The target was the probable ribosomal RNA small subunit methyltransferase A from Pyrobaculum aerophilum.

Target sequence: MKRRRLAQHFLRDPSVAEYIAGLVPSGLDVIEVGPGAGALTIPLAKRSKTVYAIEIDKALAERLRGIAPPNVVIIVGDALEVEWPRADFFVSNVPYSITSPLLFKLIRHRLPAVLTIQREVAERLVARPGSEDYGRLTVAVQCFYDVEILRVLPPYVFDPPPKVYSAVVRLMPKAPCVDNFDEFEKFSAWLFSARRKTLRRLKLADSTKRVYQLTLEELVELFKRHKA

Starting minibinder sequence: MSKKERRKFAFAVIQFPFDLSFLSRHLAAVVKNGGKASEDQRELIKHYFEWLIKSAKAVRRFF

All structures and binding effects described here were predicted by computation, and none was measured in a laboratory.

Round 1 made the substitution W51D in the binder's second helix, and the variant seemed, in the prediction, to bind slightly more strongly than the starting sequence. The starting design had no reliable placement on the target, whereas Asp51 lay against target Tyr156 and hydrogen-bonded to it. A short side chain may have fitted there more easily than tryptophan. This variant became the parent sequence.

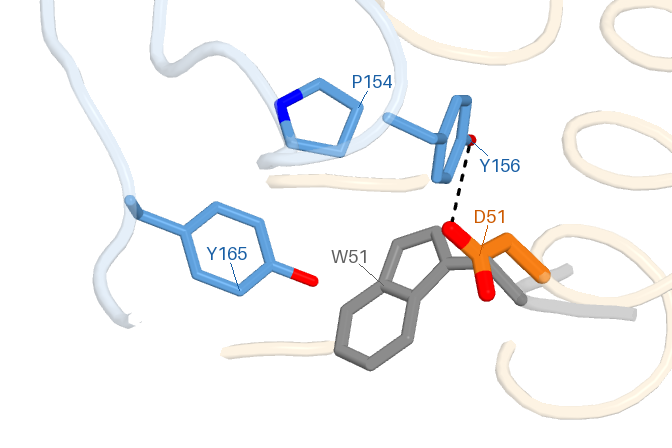
W51D is shown with target Pro154, Tyr156 and Tyr165, with the old side chain gray, the new one orange and the target's residues blue. Throughout, dashed lines are the polar contacts of just the one model drawn; some don't hold up in repeat predictions, and the text doesn't count them.

In round 2, L44D+D51W was likely a setback for predicted binding. Binder Leu44 had rested against target Arg12, Asp13 and Tyr156, but the variant could not be placed with confidence. An aspartate at 44 may have been repelled by Asp13, though the return of Trp51 could also have been responsible. The parent sequence was kept.

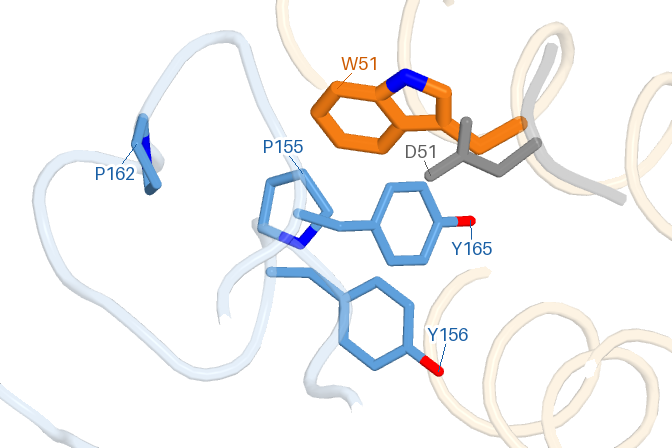
D51W is shown with target Pro155, Tyr156, Pro162 and Tyr165, with the old binder laid onto the new pose.

For the I14A variant of round 3, computed affinity rose slightly relative to the parent sequence. Neither isoleucine nor alanine at this first-helix position made lasting contact with the target, so the contacts did not explain the gain. Ala14 was carried forward.

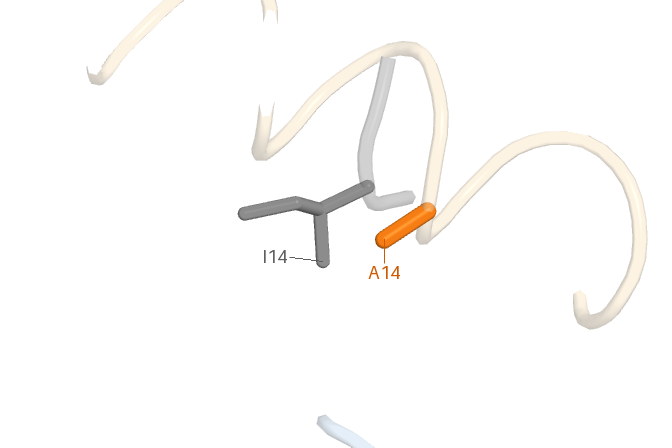
I14A is shown with no target residue close enough to draw.

Round 4 tested R7K+F22M+H47G+Y48W, which in silico raised affinity by a wide margin. In the second helix, Trp48 kept the tyrosine's hydrogen bond to target Asp13 and its contact with Tyr156. It also reached target Val16, Pro154 and Val157 and added a backbone hydrogen bond with Tyr156. Next door, Gly47 traded histidine's packing against Tyr156 for a backbone hydrogen bond.

In the first helix, Met22 stayed against target Ser15 and Val16 but gave up phenylalanine's contacts with Tyr19 and Arg151. Binder Phe18 gained target Tyr19 and Leu153, while binder Phe11 moved from target Arg119 to Ile149. Binder Arg7 had lacked a steady partner, and Lys7 sat near the like-charged target Arg128. The broad indole of Trp48 plausibly covered a nonpolar patch better, but no substitution was tested alone. All four were kept.

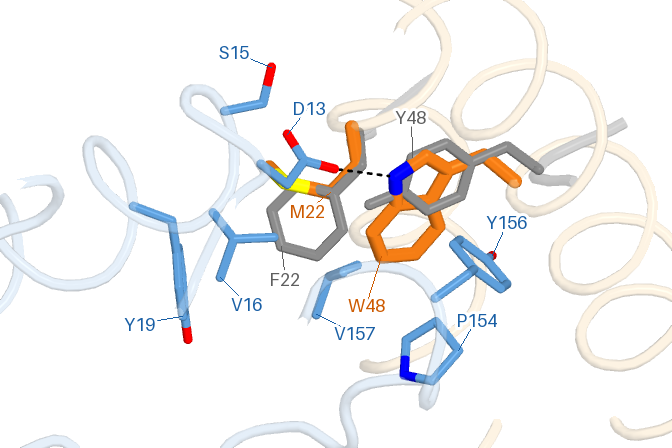
Y48W and F22M are shown with target Asp13, Ser15, Val16, Tyr19, Pro154, Tyr156 and Val157.

In round 5, the R25N+G47D+W48Y+D51W variant appeared, as modelled, to bind less strongly than the parent sequence. Tyr48 lost the tryptophan's reach to target Val16, Pro154 and Val157. Trp51 packed more widely than aspartate but gave up hydrogen bonds to target Tyr156 and Tyr165. Asp47 added packing against Tyr156, and Asn25, like the arginine before it, hydrogen-bonded with target Ser15. Elsewhere, binder Asp40, Glu43 and Leu44 all let go of target Arg12. These losses probably outweighed the added packing, and the variant was dropped.

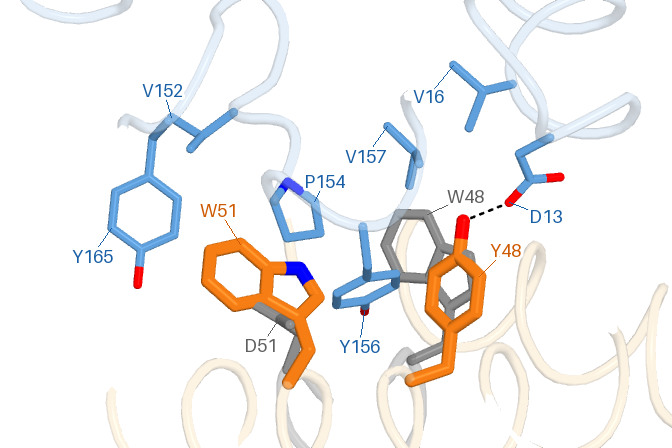
W48Y and D51W are shown with target Asp13, Val16, Val152, Pro154, Tyr156, Val157 and Tyr165.

F18Y+R25L, in round 6, was predicted to be a large setback. In the parent's first helix, Phe18 had nestled against target Tyr19, Arg151 and Leu153, and Arg25 had hydrogen-bonded to the backbone of target Ser15. The variant found no dependable binding position. Burying a hydroxyl at 18 or losing the polar group at 25 could each have been costly. Neither substitution was kept.

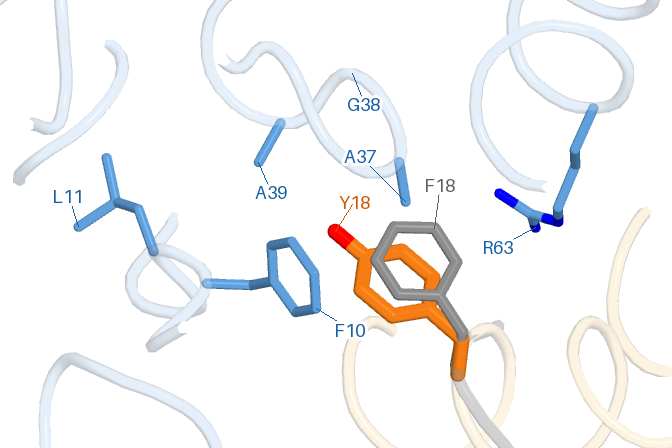
F18Y is shown with target Phe10, Leu11, Ala37, Gly38, Ala39 and Arg63, with the old binder laid onto the new pose.

For round 7's A14S+M22I variant, predicted affinity fell. Ile22 met the same target residues as methionine, Ser15 and Val16. Ser14 only grazed target Leu150 and Arg151, much as alanine had grazed Arg151. Binder Gln15 gained contact with Arg151, while binder Phe11 lost target Ile149. Serine and isoleucine favor helices less than the residues they replaced, which may have unsettled the first helix. The parent sequence stood.

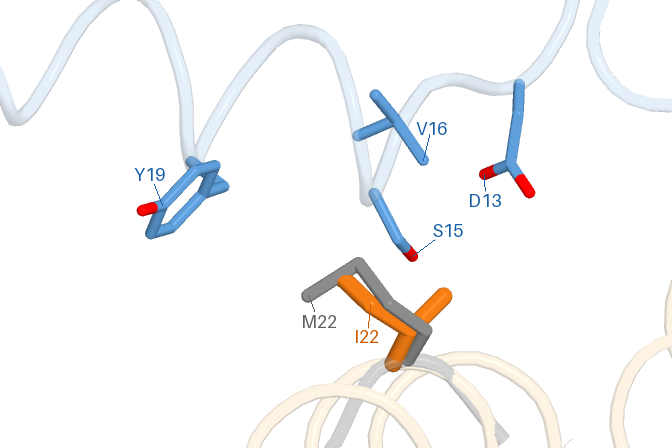
M22I is shown with target Asp13, Ser15, Val16 and Tyr19.

Round 8 introduced R25N+D40E, which in silico raised affinity slightly. In the second helix, Glu40 kept aspartate's salt bridge to target Arg12 and also lay against that residue, perhaps thanks to its extra methylene. Asn25 hydrogen-bonded to target Ser15 without arginine's packing, and binder Gln15 picked up target Arg151. The gain could not be assigned to either substitution, and both entered the parent sequence.

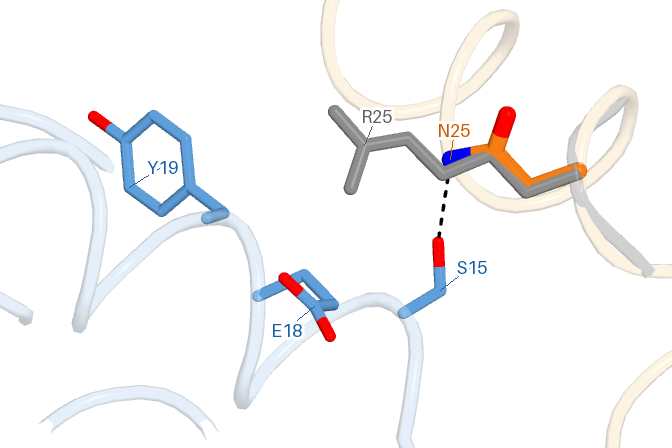
R25N is shown with target Ser15, Glu18 and Tyr19.

Per the model, E40Q in round 9 probably did not alter affinity. The neutral glutamine still leaned on target Arg12 but lost the salt bridge, suggesting that the charge at 40 was not essential. Binder Lys7 gained packing with target Arg128, and binder Gln15 lost target Arg151. Glu40 was retained.

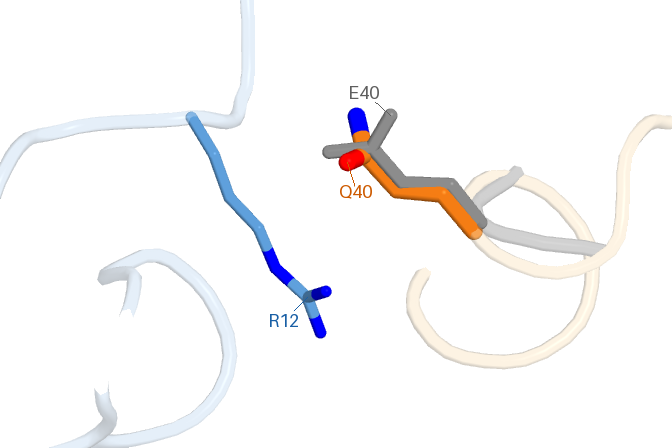
E40Q is shown with target Arg12.

In round 10, the K7M variant seemed, by computation, to bind far less strongly than the parent sequence. Lys7 had merely brushed target Val126, yet with methionine the binder's placement became uncertain. So faint a contact did not explain so large a drop. Lys7 stayed.

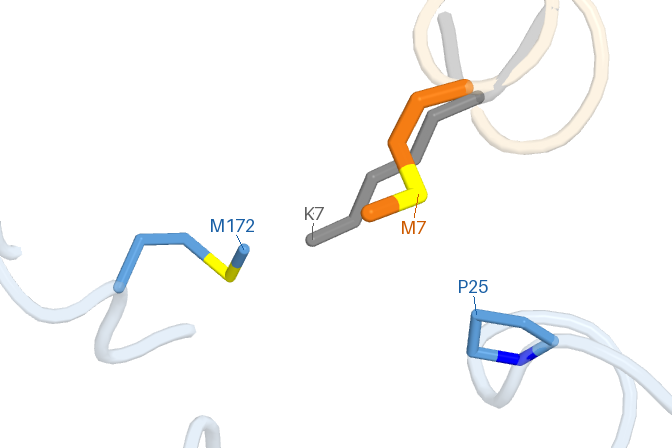
K7M is shown with target Pro25 and Met172, with the old binder laid onto the new pose.

L20F+R60K, in round 11, was likely a wash for predicted affinity. Neither position 20 in the first helix nor position 60 in the second held contact with the target before or after, and each substitution preserved the residue's nonpolar or positive character. The parent sequence was unchanged.

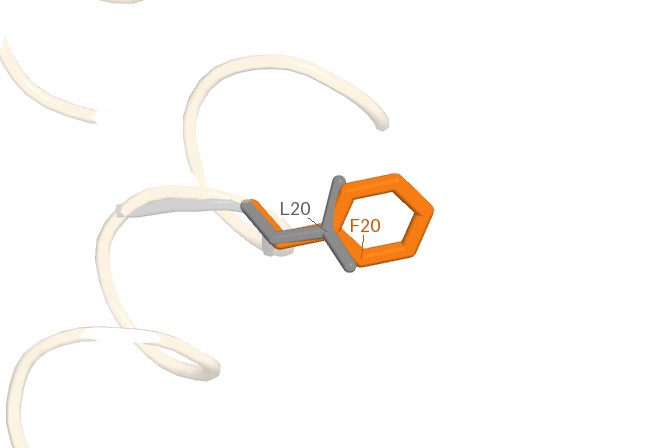
L20F is shown with no target residue near enough to draw.

For the D51V variant of round 12, modelled affinity stayed about level. Valine preserved the packing against target Pro154 and Tyr156 but lost aspartate's hydrogen bonds to Tyr156 and Tyr165, while binder Lys3 came against target Arg128. Read alongside round 1, this suggested that compact size mattered more at 51 than hydrogen bonding. Asp51 remained.

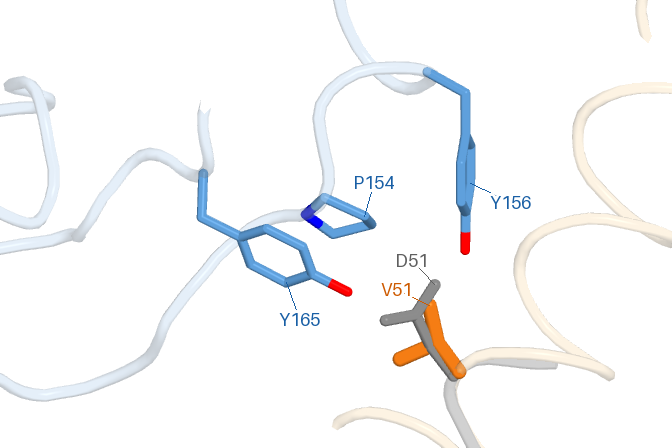
D51V is shown with target Pro154, Tyr156 and Tyr165.

Round 13 made K3E+P17A in the first helix, which in silico raised affinity slightly. Lys3 had sat near the positive target Arg128, whereas Glu3 had no steady partner. Position 17 made no lasting contact in either form. Relief of charge repulsion and removal of a helix-disrupting proline were both plausible causes. Both substitutions were carried forward.

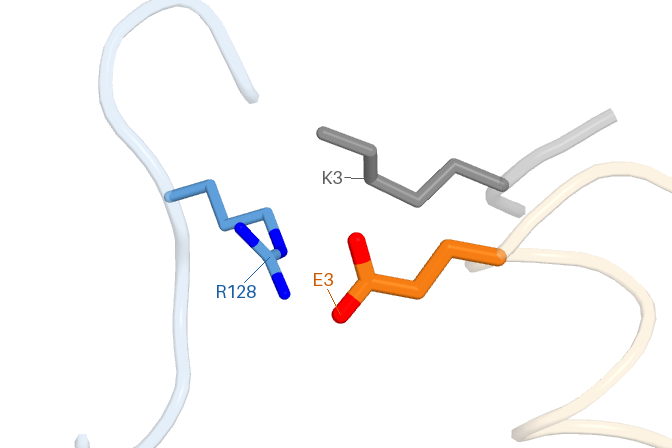
K3E is shown with target Arg128.

Per the model, M22S+E40S in round 14 probably lowered affinity. Ser22 only skimmed target Ser15, where methionine had covered Ser15 and Val16. Ser40 hydrogen-bonded to target Arg12 in place of glutamate's packing and salt bridge. Binder Asn25 gained a hydrogen bond to Ser15, but binder Phe11 and Gln15 lost target Arg151. One or both serines were perhaps too short to fill their sites, and neither was kept.

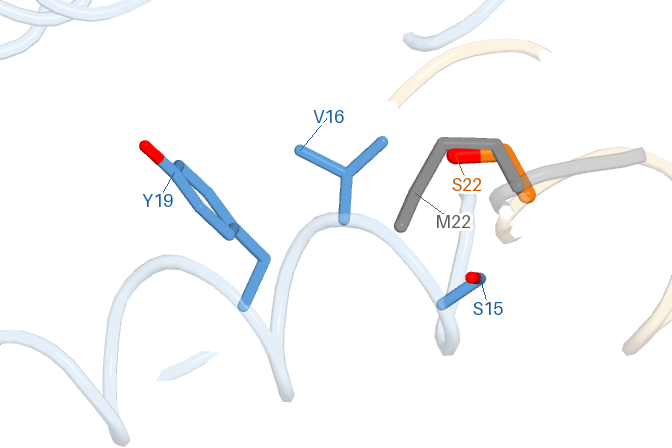
M22S is shown with target Ser15, Val16 and Tyr19.

The best design came from round 13 and carried K3E+R7K+I14A+P17A+F22M+R25N+D40E+H47G+Y48W+W51D. It was predicted to bind far better than the start, through a confidently modelled interface.

Final sequence: MSEKERKKFAFAVAQFAFDLSMLSNHLAAVVKNGGKASEEQRELIKGWFEDLIKSAKAVRRFF

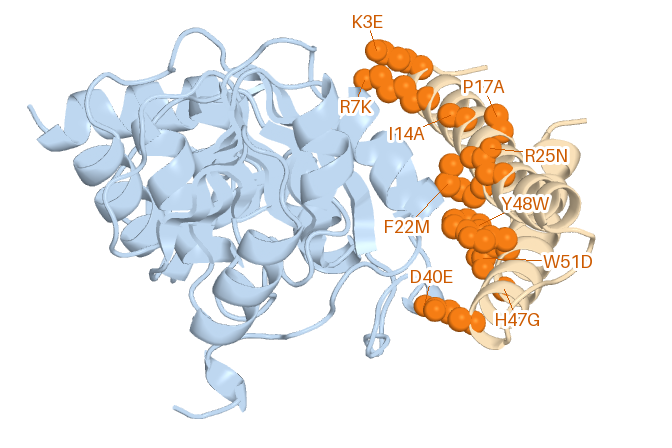
The whole final complex is shown with the target pale blue, the binder pale orange and the side chains that differ from the start as orange spheres.

For this target, the predictions favored nonpolar packing bordered by polar contacts. On the binder's second helix, that meant tryptophan at 48 against target Val16, Pro154, Tyr156 and Val157, accompanied by glycine at 47, leucine at 44 and a compact aspartate or valine at 51. On the first helix, it meant phenylalanines at 11 and 18 along the target strand from Ile149 to Leu153, and methionine at 22 over target Ser15 and Val16. Around these, binder Gln15, His26 and Lys54 hydrogen-bonded to the target's Val152 backbone, Asp13 and Tyr165, respectively. Binder Glu40 and Glu43 paired with target Arg12, although glutamine served about as well at 40.

The predictions disfavored methionine in place of binder Lys7, for unclear reasons, and tryptophan at 51. They also leaned against aspartate at 44, tyrosine at 18 or 48, leucine at 25, isoleucine or serine at 22 and serine at 40, though each of these was judged only alongside other substitutions.